Redesigning a minibinder against a BFN domain-containing protein

The target is a BFN domain-containing protein: MVQMKVRGLLFDPRGNMYIVVLEDDTRTLPIWVGIPEANAIALELEKVLTPRPMTHDLIRNILESLNVSVQKIVVNDLRDNTYFATITLGRNGESVEVDSRPSDAIALALRTASPIYVDEVVLRMQSIESLDEWLKNVKPEDFGKSNA

The starting minibinder is: GKSWKIKYFDGPLTAEEAKKFAVRLLALIAKHIGKENSPEWKEKIKRMAKAPFKSAREVAELLQKLLAQ

The two are predicted to dock like this:
Amino acid sequence: MVQMKVRGLLFDPRGNMYIVVLEDDTRTLPIWVGIPEANAIALELEKVLTPRPMTHDLIRNILESLNVSVQKIVVNDLRDNTYFATITLGRNGESVEVDSRPSDAIALALRTASPIYVDEVVLRMQSIESLDEWLKNVKPEDFGKSNA
Amino acid sequence: GKSWKIKYFDGPLTAEEAKKFAVRLLALIAKHIGKENSPEWKEKIKRMAKAPFKSAREVAELLQKLLAQ
């Protein structure tokens, strides 16, 4: 699995959805989510202070109250255009995994400063590695060479 | 409206890092909408790749402009 960061959040008008864009040094992974899911992620990315805890703030507060840490999240599967994620929780040297939507796992990970990973199977299916091959013909160097 | 729109673009990126990301993002969108061989989308990518930028903010501004077309 590869550690990735949230690099962008974009509105896709075709489906009235957002794309959460995850990236490492070389690969970019798009995840389509609904508007409420994107808003939960954006609130933390943009550091929006809300008067009352929103749902994912409350989840973090509950875990803190129970002395449970969020050790990591992993986007670990894609089946029938549905992404799956796992949240690893820790308490007293023990751990448990919780099934989650990637949007909720990401929203929680950002609030807890926990690492976000993507499994290689997901990256092979949906990453821009195929886009990187396509993009090599549009590098600035290629355009400069052609115009001489 | 009914156009592509940037809600968040990671602010700590350097201008060069932001440009690489923007180029990849345009390509990703083009692939998603079935336009990866479109002259229009290739020109958007070319404009992003060749433009000089002094900041990630300038990259985001051009990216938003190209997406609105």

All structures here are computed, and the effect of each sequence change is inferred from prediction rather than measured.

The first mutant makes the replacements F9P and H32R in the binder. F9, on its strand, grazes target R7, while H32, on its first helix, hydrogen-bonds to target D12 and rests against W32. The mutant comes out far behind the start in the prediction and cannot be placed reliably on the target. Proline may distort the strand, or arginine may not fit where histidine does.

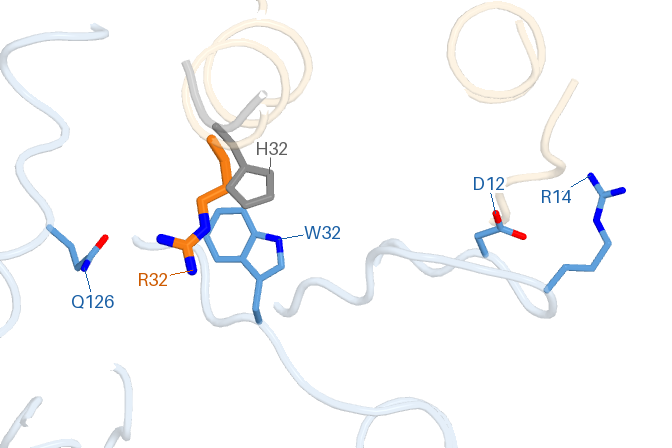
H32R near target D12, R14 and W32, with the old side chain gray, the new one orange and target residues blue. In every panel, a dashed line is a polar contact in that particular model; the text counts only contacts that most of the models share.

Next come E36Q and K50Y. Loop residue E36 lies against target W134 and shares a backbone hydrogen bond with it; K50, on the second helix, touches target F143. The pair is predicted to destabilize the complex. Q36 loses the hydrogen bond, Y50 meets target P140 instead of F143, and binder R24 leaves target L135. Any of these losses could contribute.

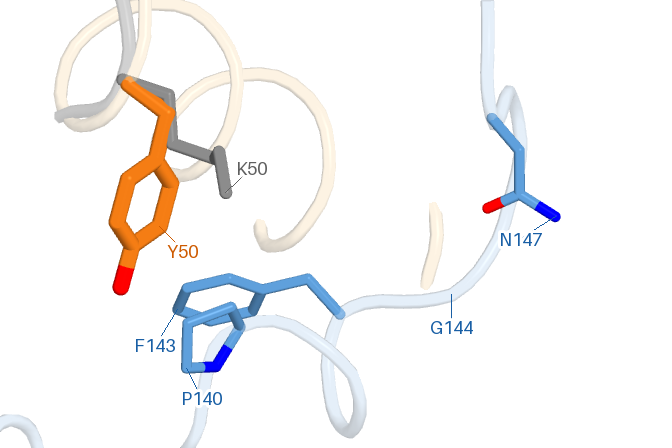
K50Y beside target P140 and F143.

L13I and L28I change a loop leucine that brushes target R7 and a first-helix leucine seated against target P30, I128 and L131. This mutant falls behind in the prediction. I13 sits more firmly on R7, but I28 trades target L131 for T28. Despite some contacts gained elsewhere, isoleucine's branch near the backbone may suit this helical site less well.

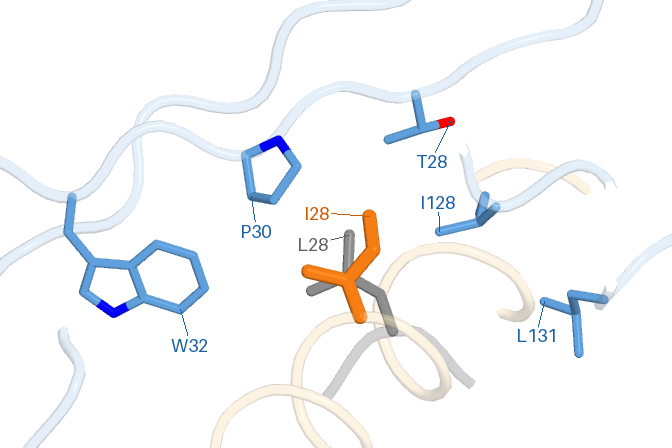
L28I among target T28, P30, I128 and L131.

W4F alters a loop residue lying against target D12, P13 and I19, and A27L alters a first-helix residue touching target W134 and L135. Together they come out ahead in the prediction, and both carry forward in the incumbent, the best design so far. F4 keeps the tryptophan's partners, while L27 retains only W134. The smaller ring may fit more neatly, or leucine may cover W134 better; their effects cannot be separated.

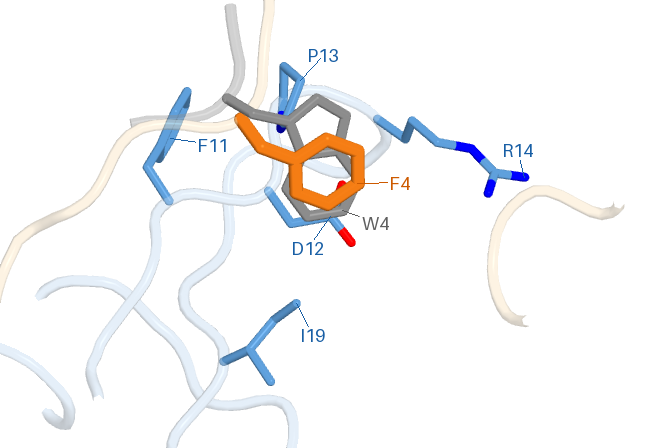
W4F against target D12, P13 and I19.

K7R and F9Y both sit on the strand. K7 pairs its backbone with target L9 and leans on L9, Y18 and A42, while F9 grazes target R7. The predicted result is strong destabilization. R7 of the binder keeps those contacts and adds a hydrogen bond to target N39 and a salt bridge to E46. Y9 stays peripheral, and binder F21 loses target G8. The contacts do not explain so large a drop.

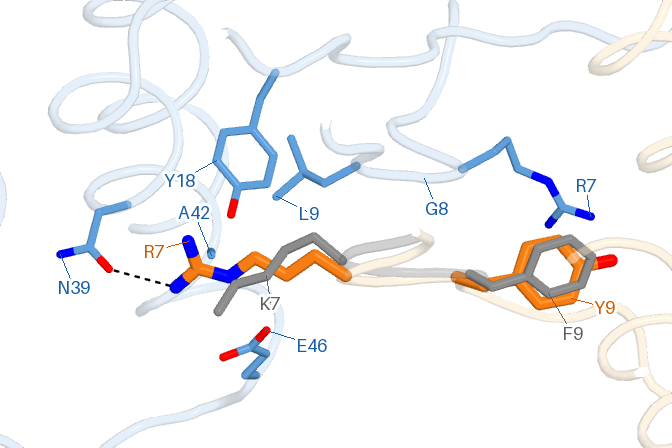
K7R and F9Y with target R7, L9, Y18, N39 and E46.

F4I removes the ring facing target D12, P13 and I19, and K42R changes a second-helix lysine just within reach of target D142 and F143. The prediction puts this mutant far behind the incumbent, with no dependable binding arrangement. Position 4 may need a flat aromatic surface, although K42R could share the blame.

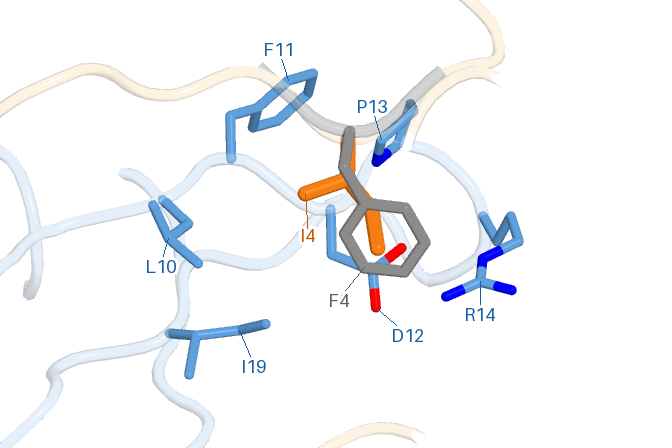
F4I near target D12, P13 and I19.

R24V and L25E change neighbors on the first helix. R24 forms a salt bridge with target E23 and a hydrogen bond to the backbone of D25; L25 contacts target L10 and V21. The replacements are predicted to destabilize the complex severely, and the binder's placement becomes uncertain. Valine cannot form the salt bridge, and glutamate probably brings a charge against a nonpolar patch.

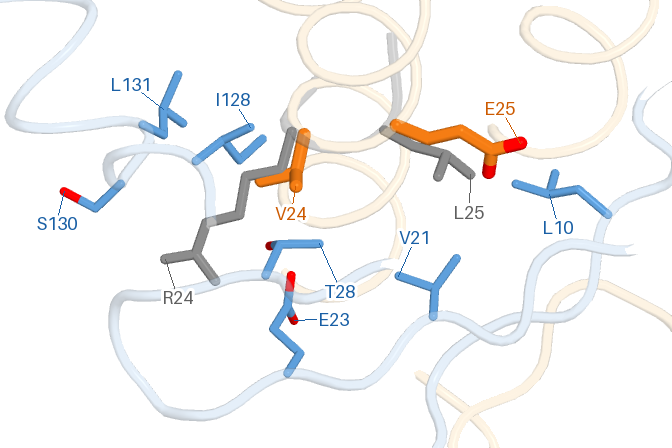
R24V and L25E laid onto the incumbent's pose, near target L10, V21 and E23.

F9P is now paired with K31P. F9 only skims target R7, and first-helix K31 has no lasting target contact. The mutant lands far behind in the prediction, without a settled pose. Proline lacks a backbone amide hydrogen and restricts backbone shape, so it could disrupt both strand and helix.

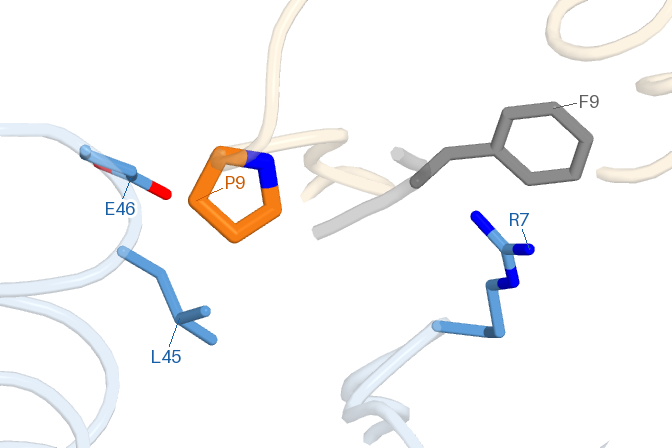
F9P laid onto the incumbent's pose, near target R7, L45 and E46.

L27Q and K31G replace the leucine against target W134 and that same unengaged lysine. A large destabilization is predicted, and no trustworthy pose emerges. Glutamine probably offers the tryptophan a poorer nonpolar partner, while flexible glycine may loosen the helix.

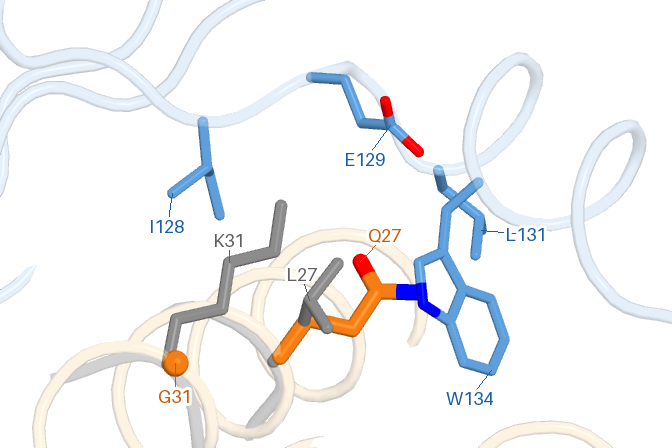
L27Q and K31G laid onto the incumbent's pose, near target I128, L131 and W134.

K46L changes a second-helix residue resting on target F143, and A60D changes a third-helix residue with no regular target contact. The pair comes out far behind in the prediction. L46 still meets F143, but the binder shifts, and its K7 side chain leaves target L9 and Y18 for a salt bridge with E46. Aspartate may disturb the binder's own fold, though neither replacement is tested alone.

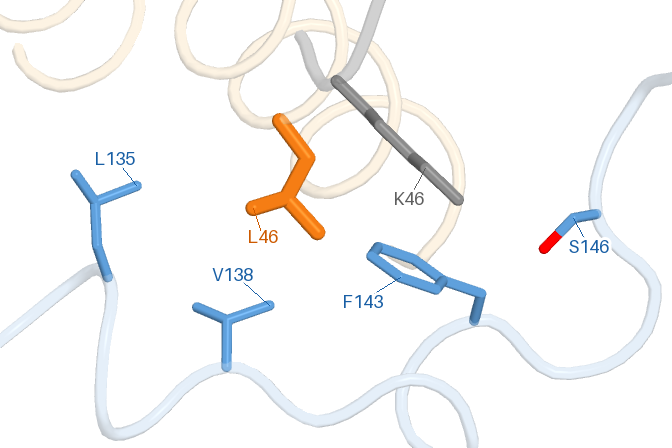
K46L beside target L135, V138 and F143.

Y8V and F9Y rework the strand. Y8 pairs its backbone with target L9 and covers R7, G8 and L45, whereas F9 hardly reaches target R7. The mutant trails the incumbent in the prediction. V8 makes little contact, and Y9 takes over the site, adding a hydrogen bond to target E46. The rearrangement probably has a cost: binder D10 loses its backbone pairing with target R7, and binder K7 loses packing against target L9 and Y18.

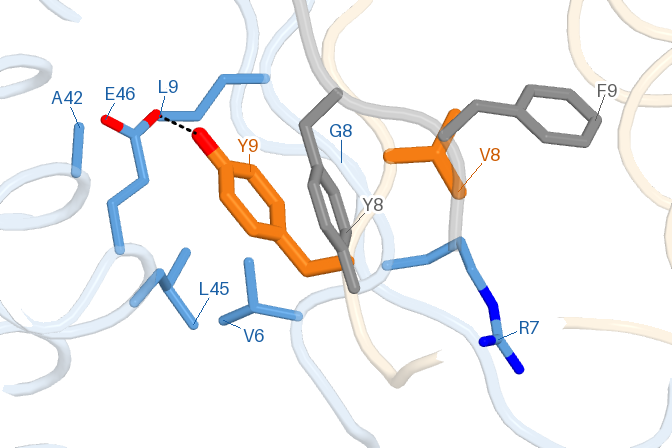
Y8V and F9Y near target R7, L9, L45 and E46, with the old binder laid onto the new pose.

K7H and R24A replace the lysine against target L9, Y18 and A42 and the arginine bridging to target E23. They are predicted to destabilize the complex greatly. H7 keeps the backbone pairing and touches target F11 and Y18, but A24 merely brushes target T28. As with R24V, the missing salt bridge is a plausible cause.

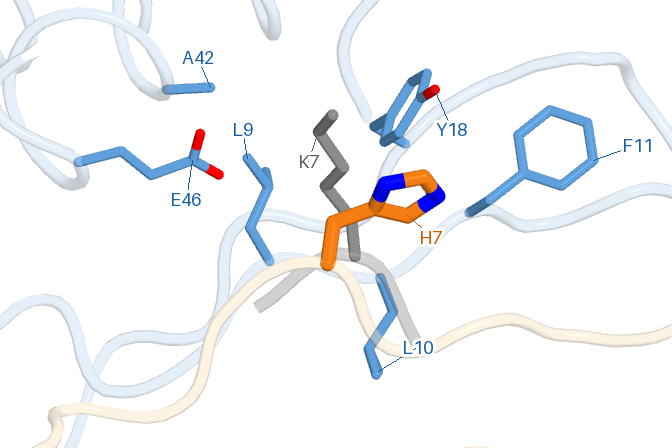
K7H beside target L9, F11 and Y18.

F4Y adds a hydroxyl to the ring facing target D12, P13 and I19, while K46V shortens the side chain on target F143. In the prediction, this mutant comes out behind. Y4 hydrogen-bonds to target D12 and gains L10 but loses I19; V46 still touches F143. Position 4 may prefer a wholly nonpolar ring, or position 46 a long, charged side chain.

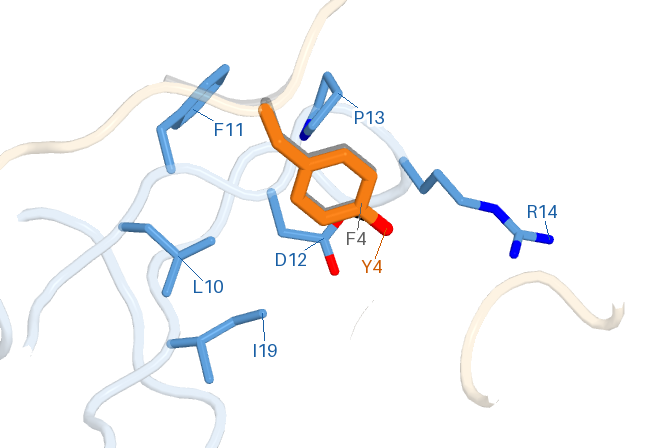
F4Y with target L10, D12, P13 and I19.

Y8T removes the ring covering target R7, G8 and L45, and V23N changes a first-helix residue at the edge of target L131. The prediction leaves this pair far behind, with its position on the target unresolved. Threonine is probably too small to fill the tyrosine's site, and asparagine may weaken the helix.

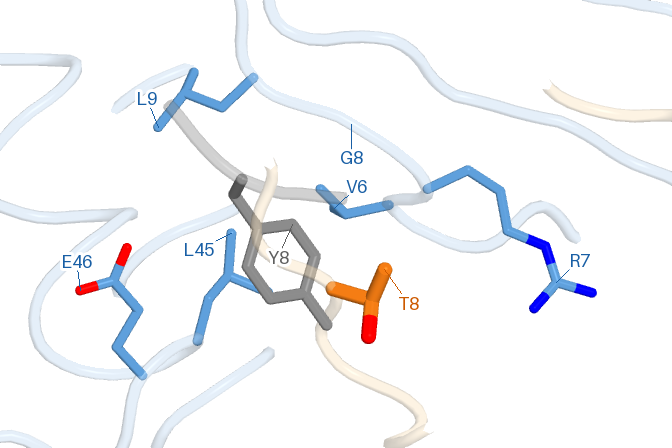
Y8T laid onto the incumbent's pose, near target R7, G8 and L45.

F9L and K42M alter two lightly engaged residues, one by target R7 and the other by target D142 and F143. The complex is predicted to be less stable. The new leucine remains marginal, M42 makes no lasting contact, and binder Y8 loses target R7 and G8. F9 may help position its neighbor, and K42's charge may be useful near acidic D142.

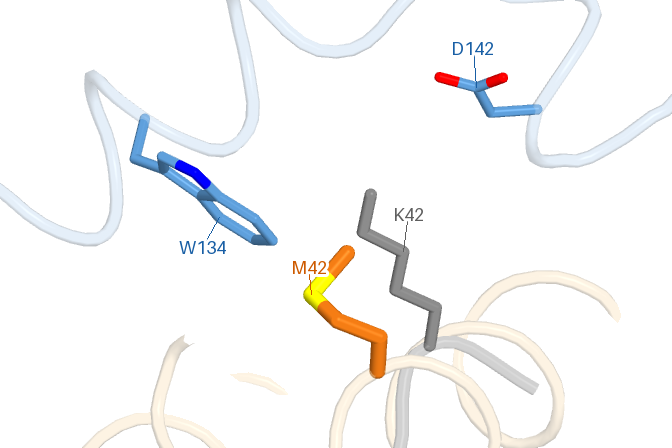
K42M near target W134 and D142.

K7I and K46R replace the strand lysine against target L9, Y18 and A42 and the helix lysine on target F143. They are predicted to stabilize the complex, and this mutant becomes the incumbent. I7 preserves the backbone pairing and nestles against target L9, L10, F11 and Y18, while R46 stays on F143. Isoleucine favors strands and plausibly suits this nonpolar patch, but arginine may contribute too.

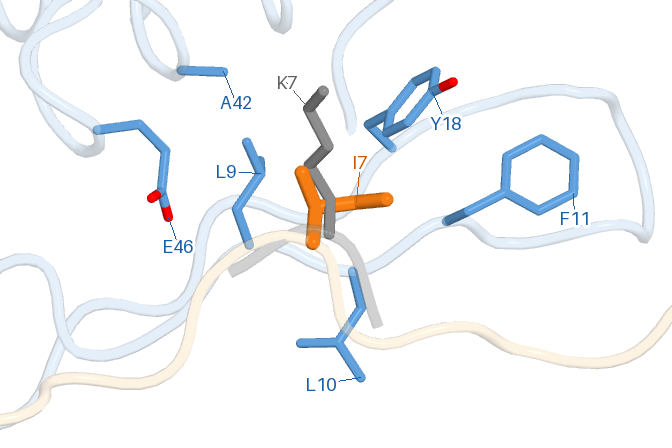
K7I against target L9, L10, F11 and Y18.

Y8F takes the hydroxyl off the ring covering target R7, G8, L9 and L45, and L13Y enlarges a loop residue now resting on target R7. The mutant falls far behind the new incumbent in the prediction and has no reliable pose. The hydroxyl may matter, or Y13 may crowd the site.

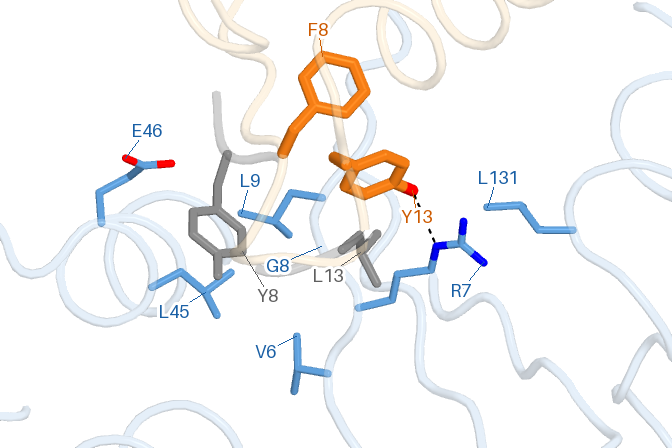
Y8F and L13Y near target R7, G8, L9 and L45.

Another mutant combines Y8F, at that same site, with K5S. Strand residue K5 pairs its backbone with target F11 and also lies against it. Strong destabilization is predicted. Both positions keep their backbone hydrogen bonds, but F8 no longer packs against target L9, and neither S5 nor binder I7 packs against target F11. Backbone pairing alone appears insufficient.

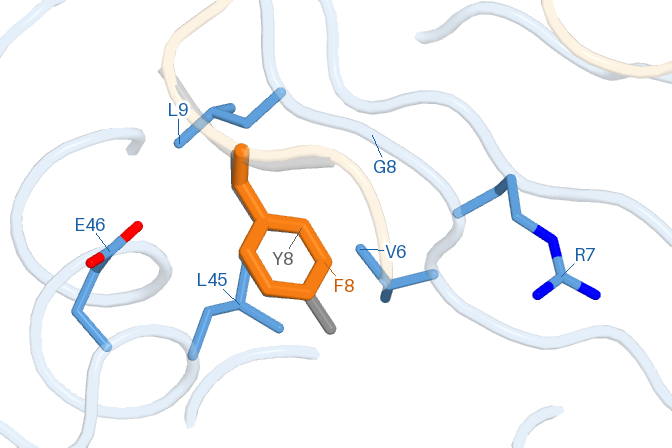
Y8F beside target R7, G8, L9 and L45.

S3P and K5S change a loop serine skimming target F11 and P13 and the lysine lying along F11. This mutant comes out far behind in the prediction. P3 remains peripheral, while binder positions 5 and 7 again lose their packing against F11. The repeated loss suggests that lysine's long side chain helps cover this ring, though K5S is never tested alone.

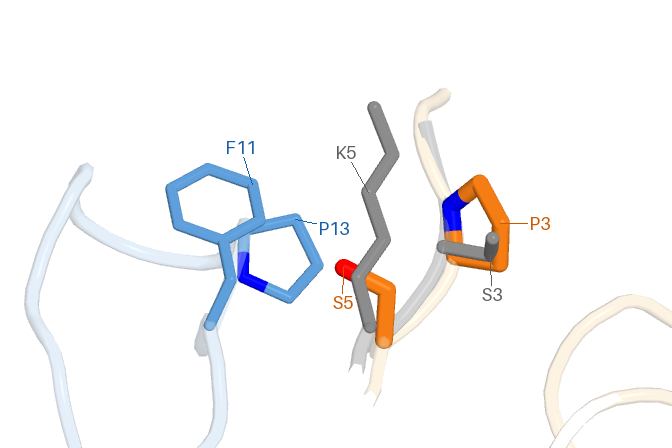
K5S and S3P beside target F11 and P13.

The best design carries W4F, K7I, A27L and K46R, and it comes out far ahead of the start, with a confidently predicted interface: GKSFKIIYFDGPLTAEEAKKFAVRLLLLIAKHIGKENSPEWKEKIRRMAKAPFKSAREVAELLQKLLAQ

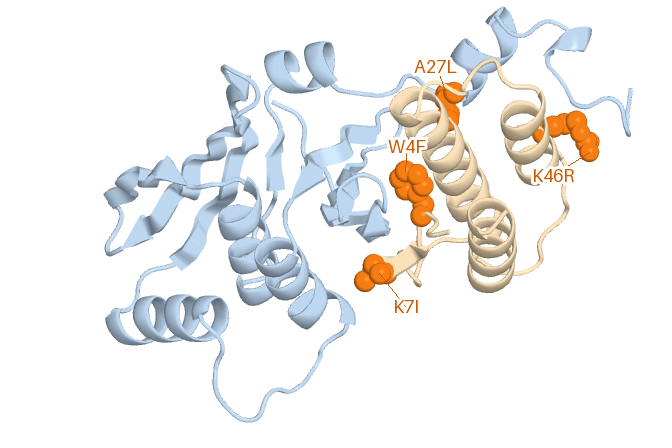
The final complex, with the target pale blue, the binder pale orange and side chains that differ from the start as orange spheres.

Against this target, the predictions favor a binder strand and adjoining loop whose backbone pairs with target R7, L9 and F11, and whose side chains cover the nearby surface. That means phenylalanine at binder position 4 against target P13 and I19, a long lysine at 5 along F11, isoleucine at 7 on the patch around L9 and Y18, and tyrosine at 8 reaching L45. Binder D10, never varied, adds a salt bridge to target R7.

On the first helix, the favored design has arginine at 24 for target E23, histidine at 32 for target D12 and W32, and leucines at 25, 27 and 28 for the nonpolar surface of target L10, V21, P30, I128 and W134. On the second, it has long, positive side chains at 42 and 46, facing target D142 and F143.

Because the replacements come in pairs, each preference is an inference. The predictions argue against proline or glycine within the strand or helices, polar residues on the nonpolar patches, shorter side chains at 5, 8 and 24, and replacing F9 merely because it makes little contact.